The target is a tyrosine-type recombinase/integrase from Mycobacteroides abscessus.

Target sequence: MTDEELGRILRVRMWKRTRAMALLATLQGLRVHEIAKVKGEHFDLIARTMIVRGKGNVTKVLPLHPLVVEIAYQMPRKGHWFPSKNGGHVRRESVSHTLGQVFTRAGVQGAGHRLRHWYCTALLEAGVDLRTTQELARHASIQSTQIYTQVKNERRAEGIERLQLPIGRAPIPSLILTDGDAA

Starting binder: MYTDEELEQIIKNFTVDPKKYFPNKIDQIAFLTMLEAEIDYNDKLSKEEKKELLAKVDEELEEVLQ

Computed backbone of the complex, before any changes:
């Protein structure tokens, strides 16, 4: 996905929760089933980290992009960010559908995996090394308790902070929203 | 660019070919990086199937980096 296509997507008028879904995919690299499960308790806004629970009970710790920190201050500190009317959280299919509607309104072909592809490409283009990019995309294949260091966490945080959305200086509507969003 | 259905077929058929979808190396590396993550979190694959697929992804990544 090109920067121009992403810029069109991000400028679509959308609810705050929809924009949070899009930014989690774009700036944190989350999949739709991971986005659906996001809770306020998953965030440590002092440390600027989040936990992500993948399939098979795998838990990853990700550094937060500054814009995602800003969104997190506007979202529930406890409980699901994306609650279902039937209890629990929305289904991953609802996240997929919601993001697909944003793509359609932007006139951009594709869906949520294109946001994650941009995430990886943007990290590499920003000069983030391949190993750090793989870790940010949650490739756990190269993890050892003996070599796990704070340097890796600092490089991951520095890497993700290099991401710049291709929207220029125009404000992102969700960052200036006032009172709560309608469902 | 590839669809979600194509991604499923890549995983199902063990056909890892980044050059089919992307002419430039950065997009190929990004594709392989995404594919590693999709395989790692795939709950329909056995541990042995994941190991085999990840080995193929690593081979392709080494080739792209040459």
């Amino acid at each position: 996905m090109t920067d121009e296509e992403l810029g069109r997507i991000l400028r679509v008028r959308m609810w705050k929760r929809t924009r949070a879904m899009a930014l989690l995919a774009t700036l944190q690299g989350l999949r739709v089933h991971e986005i659906a499960k996001v809770k306020g308790e998953h965030f440590d806004l002092i440390a600027r980290t989040m936990i992500v629970r993948g399939k098979g009970n795998v838990t990853k710790v990700l550094p937060l992009h500054p814009l995602v920190v800003e969104i997190a201050y506007q979202m529930p500190r406890k409980g699901h960010w994306f609650p279902s009317k039937n209890g629990g959280h929305v289904r991953r299919e609802s996240v997929s559908h919601t993001l697909g509607q944003v793509f359609t309104r932007a006139g951009v072909q594709g869906a949520g995996h294109r946001l994650r592809h941009w995430y990886c490409t943007a990290l590499l283009e920003a000069g983030v090394d391949l190993r750090t990019t793989q870790e940010l995309a949650r490739h756990a294949s190269i993890q050892s308790t003996q070599i796990y260091t704070q340097v890796k966490n600092e490089r991951r945080a520095e890497g993700i902070e290099r991401l710049q959305l291709p929207i220029g200086r125009a404000p992102i509507p969700s960052l200036i929203l006032t009172d709560g969003d309608a469902a | 660019m590839y669809t979600d259905e194509e991604l499923e077929q890549i995983i199902k058929n063990f056909t890892v070919d980044p050059k089919k979808y992307f002419p430039n190396k950065i997009d190929q590396i990004a594709f392989l990086t995404m594919l590693e993550a999709e395989i790692d979190y795939n709950d329909k694959l056995s541990k042995e199937e994941k190991k085999e697929l990840l080995a193929k992804v690593d081979e392709e990544l080494e080739e792209v980096l040459q």

Every structure and binding outcome here comes from computation, not experiment.

Y to L at binder position 2 and F to V at 31: keep or toss? Toss; predicted binding worsens. Neither this design nor the starting one settles reliably on the target, so no contacts explain the drop. The starting binder remains the working design.

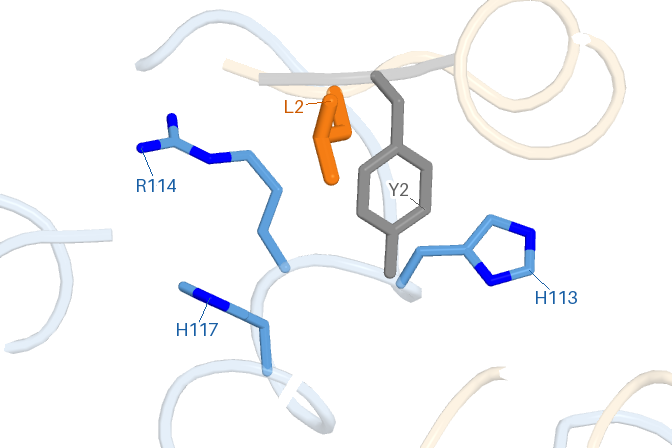
Y to L at 2 near target H113, R114 and H117, with old side chains gray, new ones orange and target residues blue. Here and below, any dashes link polar atoms that lie close in one sampled model; the discussion ignores those that don't recur across predictions.

Do Y to L at 2, F to P at 22, E to S at 38 and D to I at 43 weaken the predicted interaction? Yes, they weaken it and are dropped. Three edits lie in loops and one, at 38, in the second helix, but the binder's placement is too uncertain to interpret them.

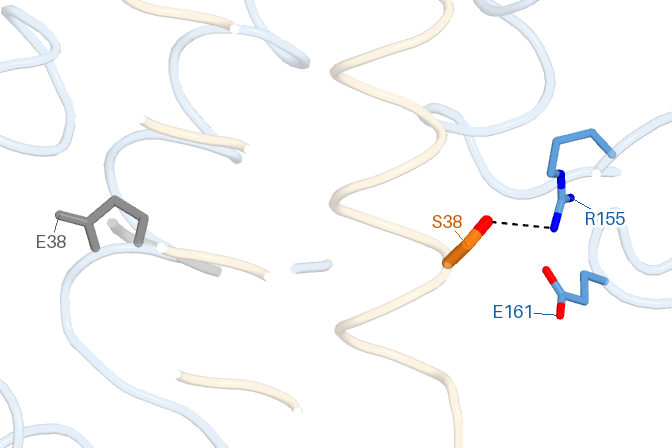
E to S at 38 near target R155 and E161, with the old binder overlaid on the new pose.

True or false: E to S at 38, by itself, strengthens predicted binding. False; it gets weaker, and glutamate stays. Losing a negative charge may matter, though there is still no dependable structure to show a partner for it.

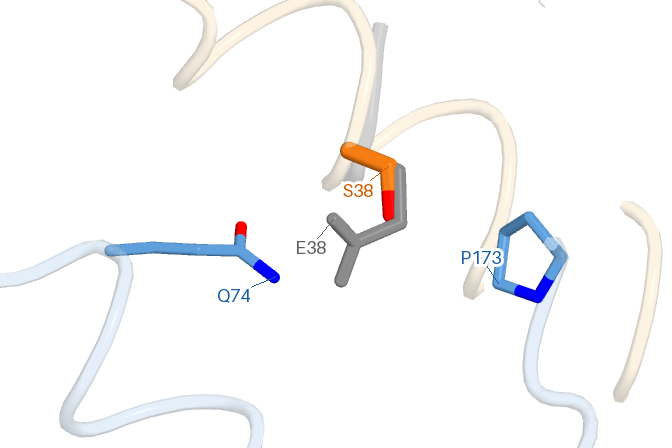
E to S at 38 near target Q74 and P173, with the old binder overlaid on the new pose.

T to I at 33: keep or toss? Keep; predicted binding improves, and this becomes the working design. The binder now takes a definite position, with I33 on its second helix resting against target L124, L130, T133 and Q134. Isoleucine replaces threonine's hydroxyl with a larger hydrocarbon group, which probably suits a patch lined with leucines.

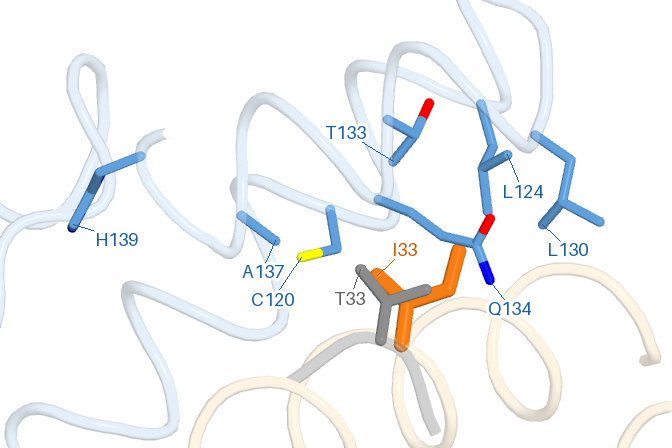
T to I at 33 among target L124, L130, T133 and Q134.

Do T to L at 3, F to S at 31, E to Q at 36 and E to W at 38 weaken the predicted interaction? Yes, greatly, and all are discarded. In the working design, T3 grazes target H113 and F31 lies against H117. Binder E36 hydrogen-bonds to target Q134 and forms a salt bridge with R138, while E38 bridges to target R31 and R116. The edits remove both charges and the aromatic ring, and the binder's placement becomes uncertain. No one edit can be blamed.

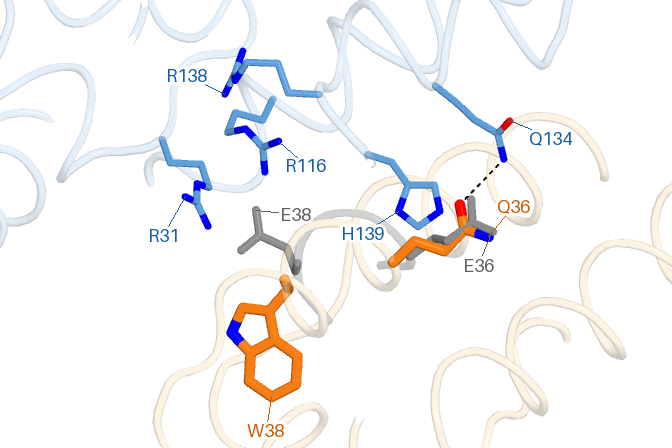
E to Q at 36 and E to W at 38 near target R31, R116, Q134 and R138.

True or false: F to Y at 22 with E to A at 38 strengthens predicted binding. False; it gets much weaker, and neither is kept. Tyrosine adds a hydroxyl to a loop residue that leans on target H117, and alanine cannot pair with target R31 and R116. No reliable pose remains. Since serine at 38 also hurts on its own, the missing charge is a reasonable suspect.

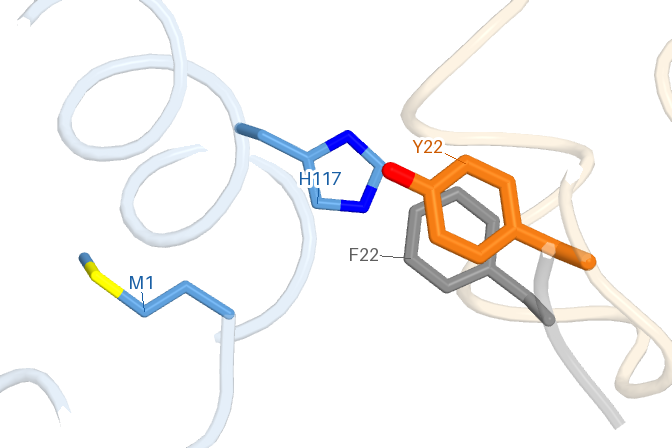
F to Y at 22 near target M1 and H117.

I to T at 26 and A to G at 30: keep or toss? Keep both; predicted binding improves. On the second helix, I26 touches target T121, L124 and E125, whereas threonine retains only L124. A30 presses on target H117, C120 and T121, which glycine merely brushes. Binder D43 loses touch with target K55, but I33 now reaches C120. Smaller residues may let the helix seat more closely, though the two edits cannot be separated.

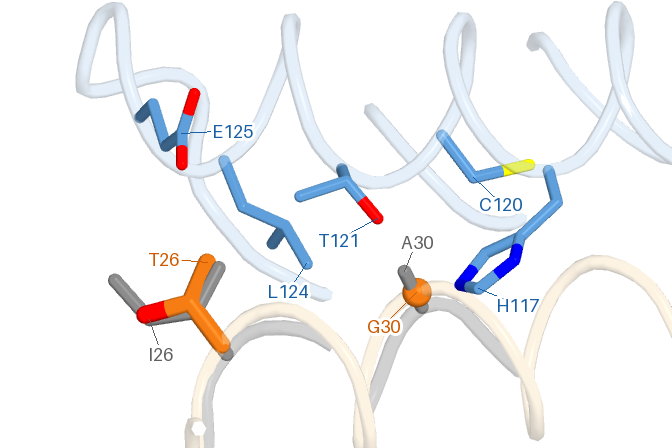
I to T at 26 and A to G at 30 facing target H117, C120, T121, L124 and E125.

Do D to G at 27 and I to T at 33 weaken the predicted interaction? Yes, so the working design stands. Glycine keeps a hydrogen bond to target H117 but loses aspartate's bond to T121. Threonine still meets target C120, T133 and Q134, yet no longer L124 or L130. Given the earlier gain from isoleucine alone, losing the leucines probably contributes.

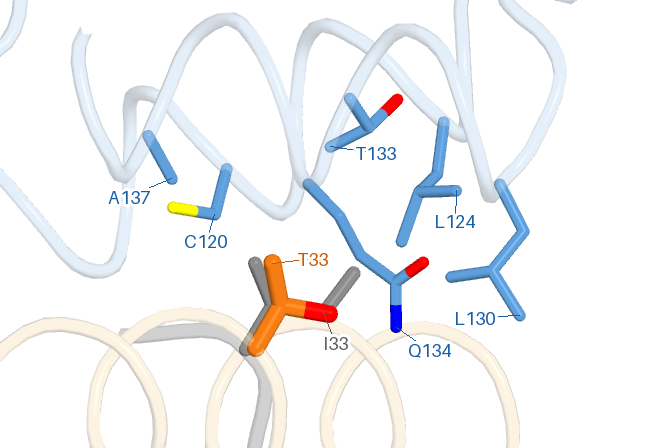
I to T at 33 among target C120, L124, L130, T133 and Q134.

True or false: D to Y at 27 with F to E at 31 strengthens predicted binding. False; it falls sharply, and both are rejected. Tyrosine rests on target T121 but gives up aspartate's hydrogen bonds to T121 and H117. Glutamate still touches H117, without the backbone hydrogen bond seen with F31. New contacts with target R138 and K55 do not compensate, which suggests that the fit around H117 matters.

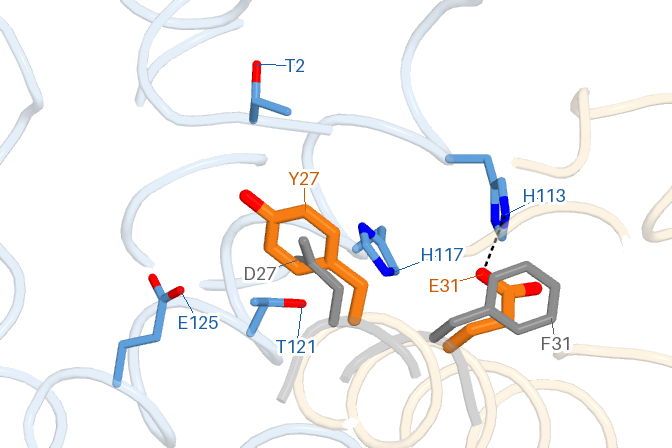
D to Y at 27 and F to E at 31 near target H113, H117 and T121.

G to H at 30, F to M at 31, N to S at 42 and K to N at 50: keep or toss? Toss; predicted binding is far worse, with no settled pose. N42 has no lasting target contact, and replacing K50 removes a positive charge near target K55, which would seem harmless. More plausibly, histidine crowds the spot where glycine skims target H117, C120, T121 and L124, or methionine poorly replaces the ring against H117.

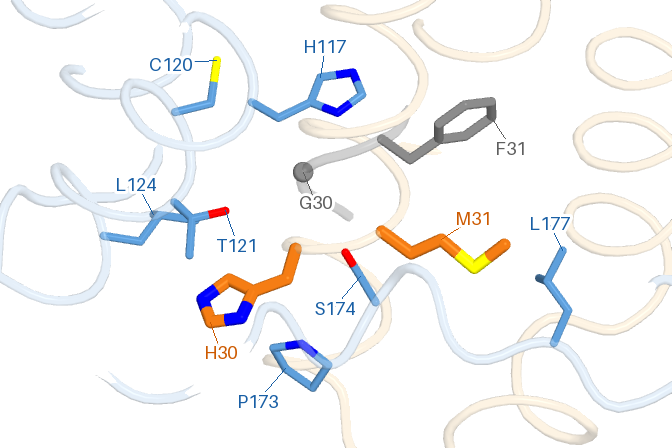
G to H at 30 and F to M at 31 near target H117, C120, T121 and L124.

Do E to D at 36 and E to W at 38 weaken the predicted interaction? Yes, severely, and neither carries forward. E36 contacts target Q134 and R138, and E38 pairs with R116. Aspartate keeps the charge on a shorter arm, while tryptophan trades charge for bulk. The binder again lacks a dependable position, consistent with a need for glutamate at 38.

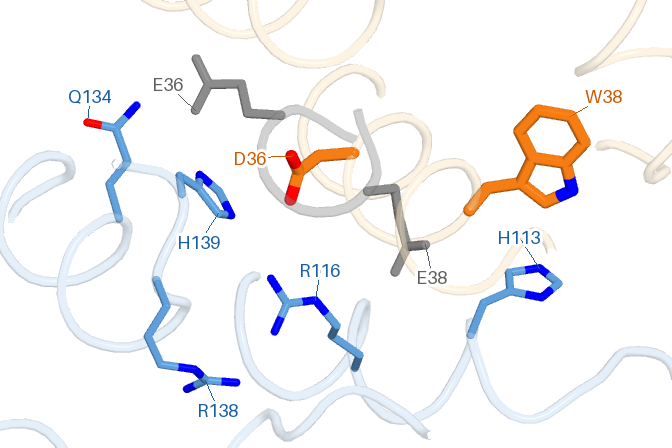
E to D at 36 and E to W at 38 near target R116, Q134 and R138.

True or false: I to K at 33 with M to V at 34 strengthens predicted binding. False; it gets far weaker, and the pair is dropped. Lysine brings a charge to the patch around target L124 and L130. Valine is shorter than the methionine lying along target R116 and H117. Either could explain why the binder no longer docks consistently.

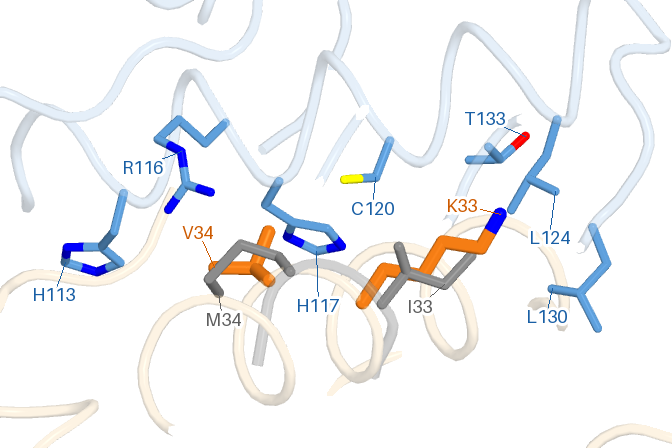
I to K at 33 and M to V at 34, overlaid on the earlier pose, near target R116, H117, L124 and L130.

A to S at 37: keep or toss? Either; predicted binding is about the same, and alanine stays for now. Alanine, on the second helix, touches target A137 and has a backbone hydrogen bond with target R31. Serine hydrogen-bonds to R31 and to the backbone of A137. A hydroxyl must shed water to make such bonds, which may offset their benefit.

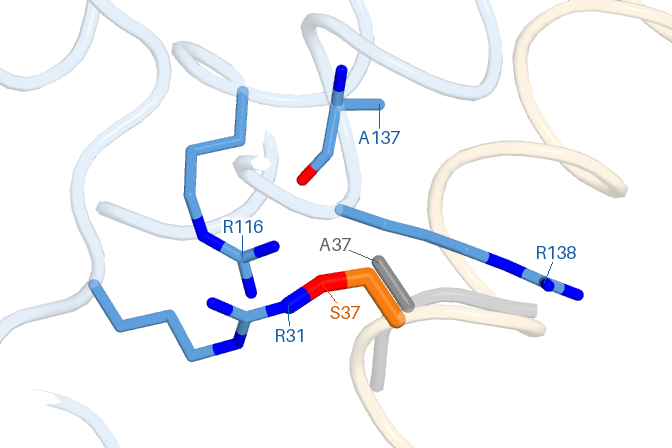
A to S at 37 near target R31, R116, A137 and R138.

Do D to S at 27 and I to L at 29 weaken the predicted interaction? No, it tightens, and both join the working design. Serine keeps the hydrogen bond to target H117 and loses the one to T121, so that bond appears dispensable. Leucine touches target L124 more lightly than isoleucine. The local contacts do not explain the gain, though binder A37 now meets target R138 and D43 regains K55.

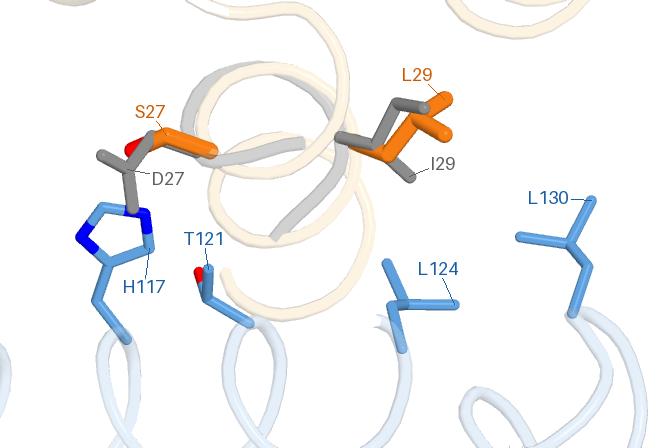
D to S at 27 and I to L at 29 near target H117, T121, L124 and L130.

True or false: Y to M at 2 with N to S at 42 strengthens predicted binding. False; it is essentially unchanged, and neither is adopted. Like tyrosine, methionine lies against target H113, and it adds a backbone hydrogen bond there. Binder S27 gains a bond to target H117, while loop position 42 has no persistent contact either way. Extra hydrogen bonds evidently need not bring a gain.

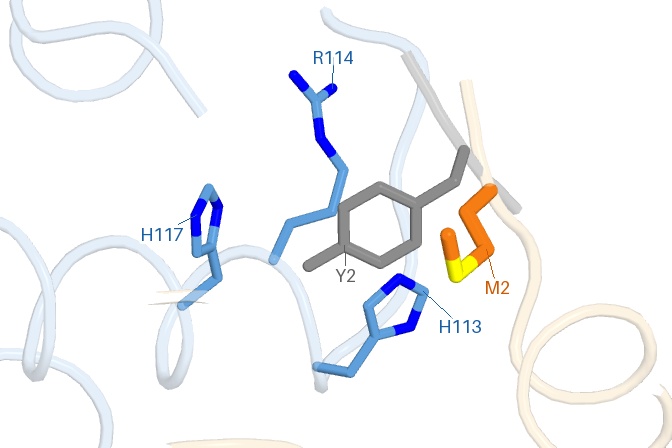
Y to M at 2 near target H113, R114 and H117.

E to L at 36 and K to E at 47: keep or toss? Toss; predicted binding worsens. Leucine gives up glutamate's hydrogen bond to target Q134 and touches H139 instead. Position 47, on the third helix, goes from no regular contact to a salt bridge with target K55. Meanwhile, binder A37 loses target R138 and binder Y41 loses target H33, so a shifted fit may outweigh the new charge pair.

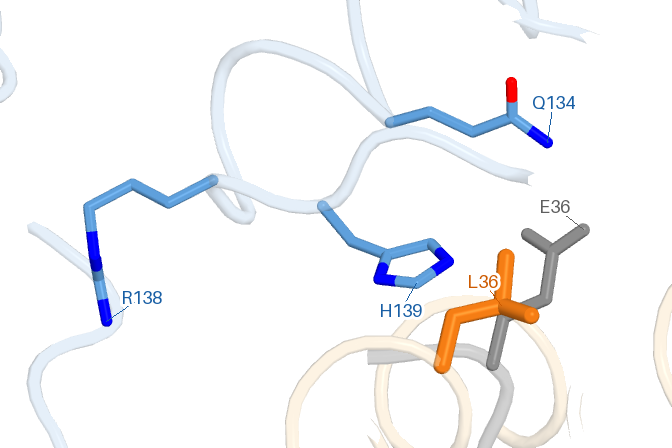
E to L at 36 near target Q134, R138 and H139.

Do Y to M at 2, T to D at 15, A to S at 37 and E to K at 63 weaken the predicted interaction? No, it tightens, and all four are kept. Methionine again adds a backbone hydrogen bond with target H113, and binder M1 reaches target Q109. Serine bonds to target R31 but loses alanine's packing against A137 and R138, and binder Y41 loses some contact. Positions 15 and 63 stay off the interface. The edits at 2 and 37 were in neutral designs earlier, and the contacts leave this gain unexplained.

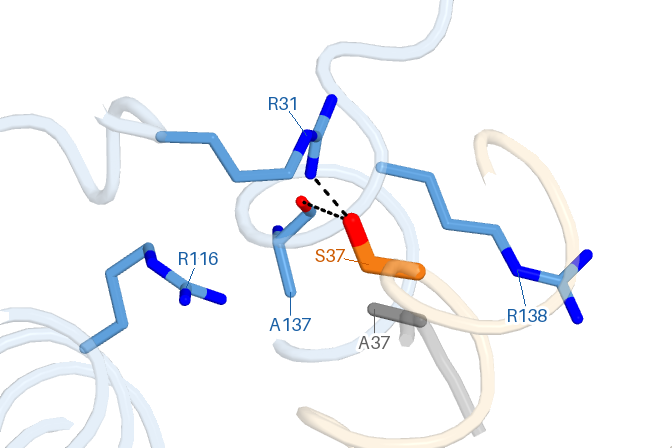
A to S at 37 near target R31, R116, A137 and R138.

True or false: M to I at 2 with E to L at 36 strengthens predicted binding. True; it improves, and both are kept. Isoleucine retains the backbone hydrogen bond with target H113 without methionine's packing, and binder D4 gains contact with target A111. Leucine replaces the hydrogen bond to target Q134 with packing against Q134 and R138, whose side chains offer nonpolar stems. The same leucine appears in a weaker design above, so its value may depend on the surrounding sequence.

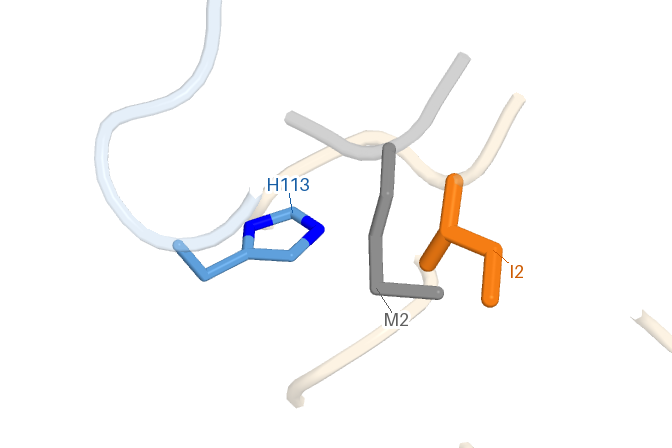
M to I at 2 beside target H113.

This design is the best overall, with a confidently modelled interface and far better predicted binding than the start.

Final binder: MITDEELEQIIKNFDVDPKKYFPNKTSQLGFLIMLLSEIDYNDKLSKEEKKELLAKVDEELEKVLQ

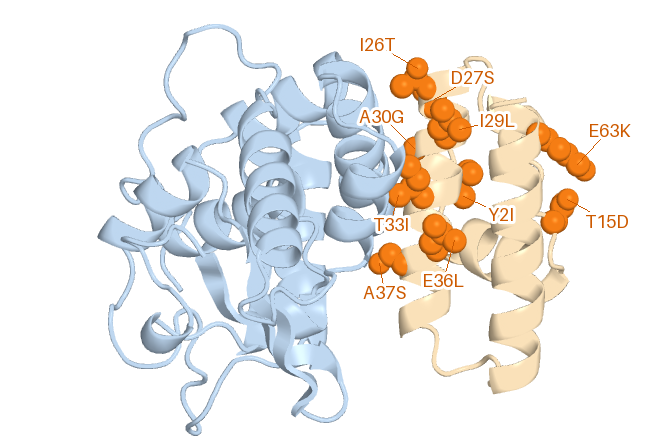
The whole final complex, with the target pale blue, the binder pale orange and side chains that differ from the start as orange spheres.

The predictions favor a binder whose second helix carries most of the interface. The clearest preference is for nonpolar isoleucine at 33, against target C120, L124, L130, T133 and Q134. Glutamate at 38 pairs with target R31 and R116, and every design that replaces it fares worse. Around target H117, the favored arrangement has small residues at binder positions 26, 27 and 30, with F22, F31 and M34 retained, though this evidence comes from combined edits.

Position 37 accepts alanine or serine, and 36 can hold glutamate or, in the final context, leucine. At the edges, the binder's N-terminal residues meet target H113, D40 pairs with target R138, Y41 hydrogen-bonds to target E34 and K60, and D43 pairs with target K55. The predictions argue against polar or charged residues at 33 and against losing the acid at 38, and more tentatively against bulk at 27 or 30 and against replacing the ring at 31.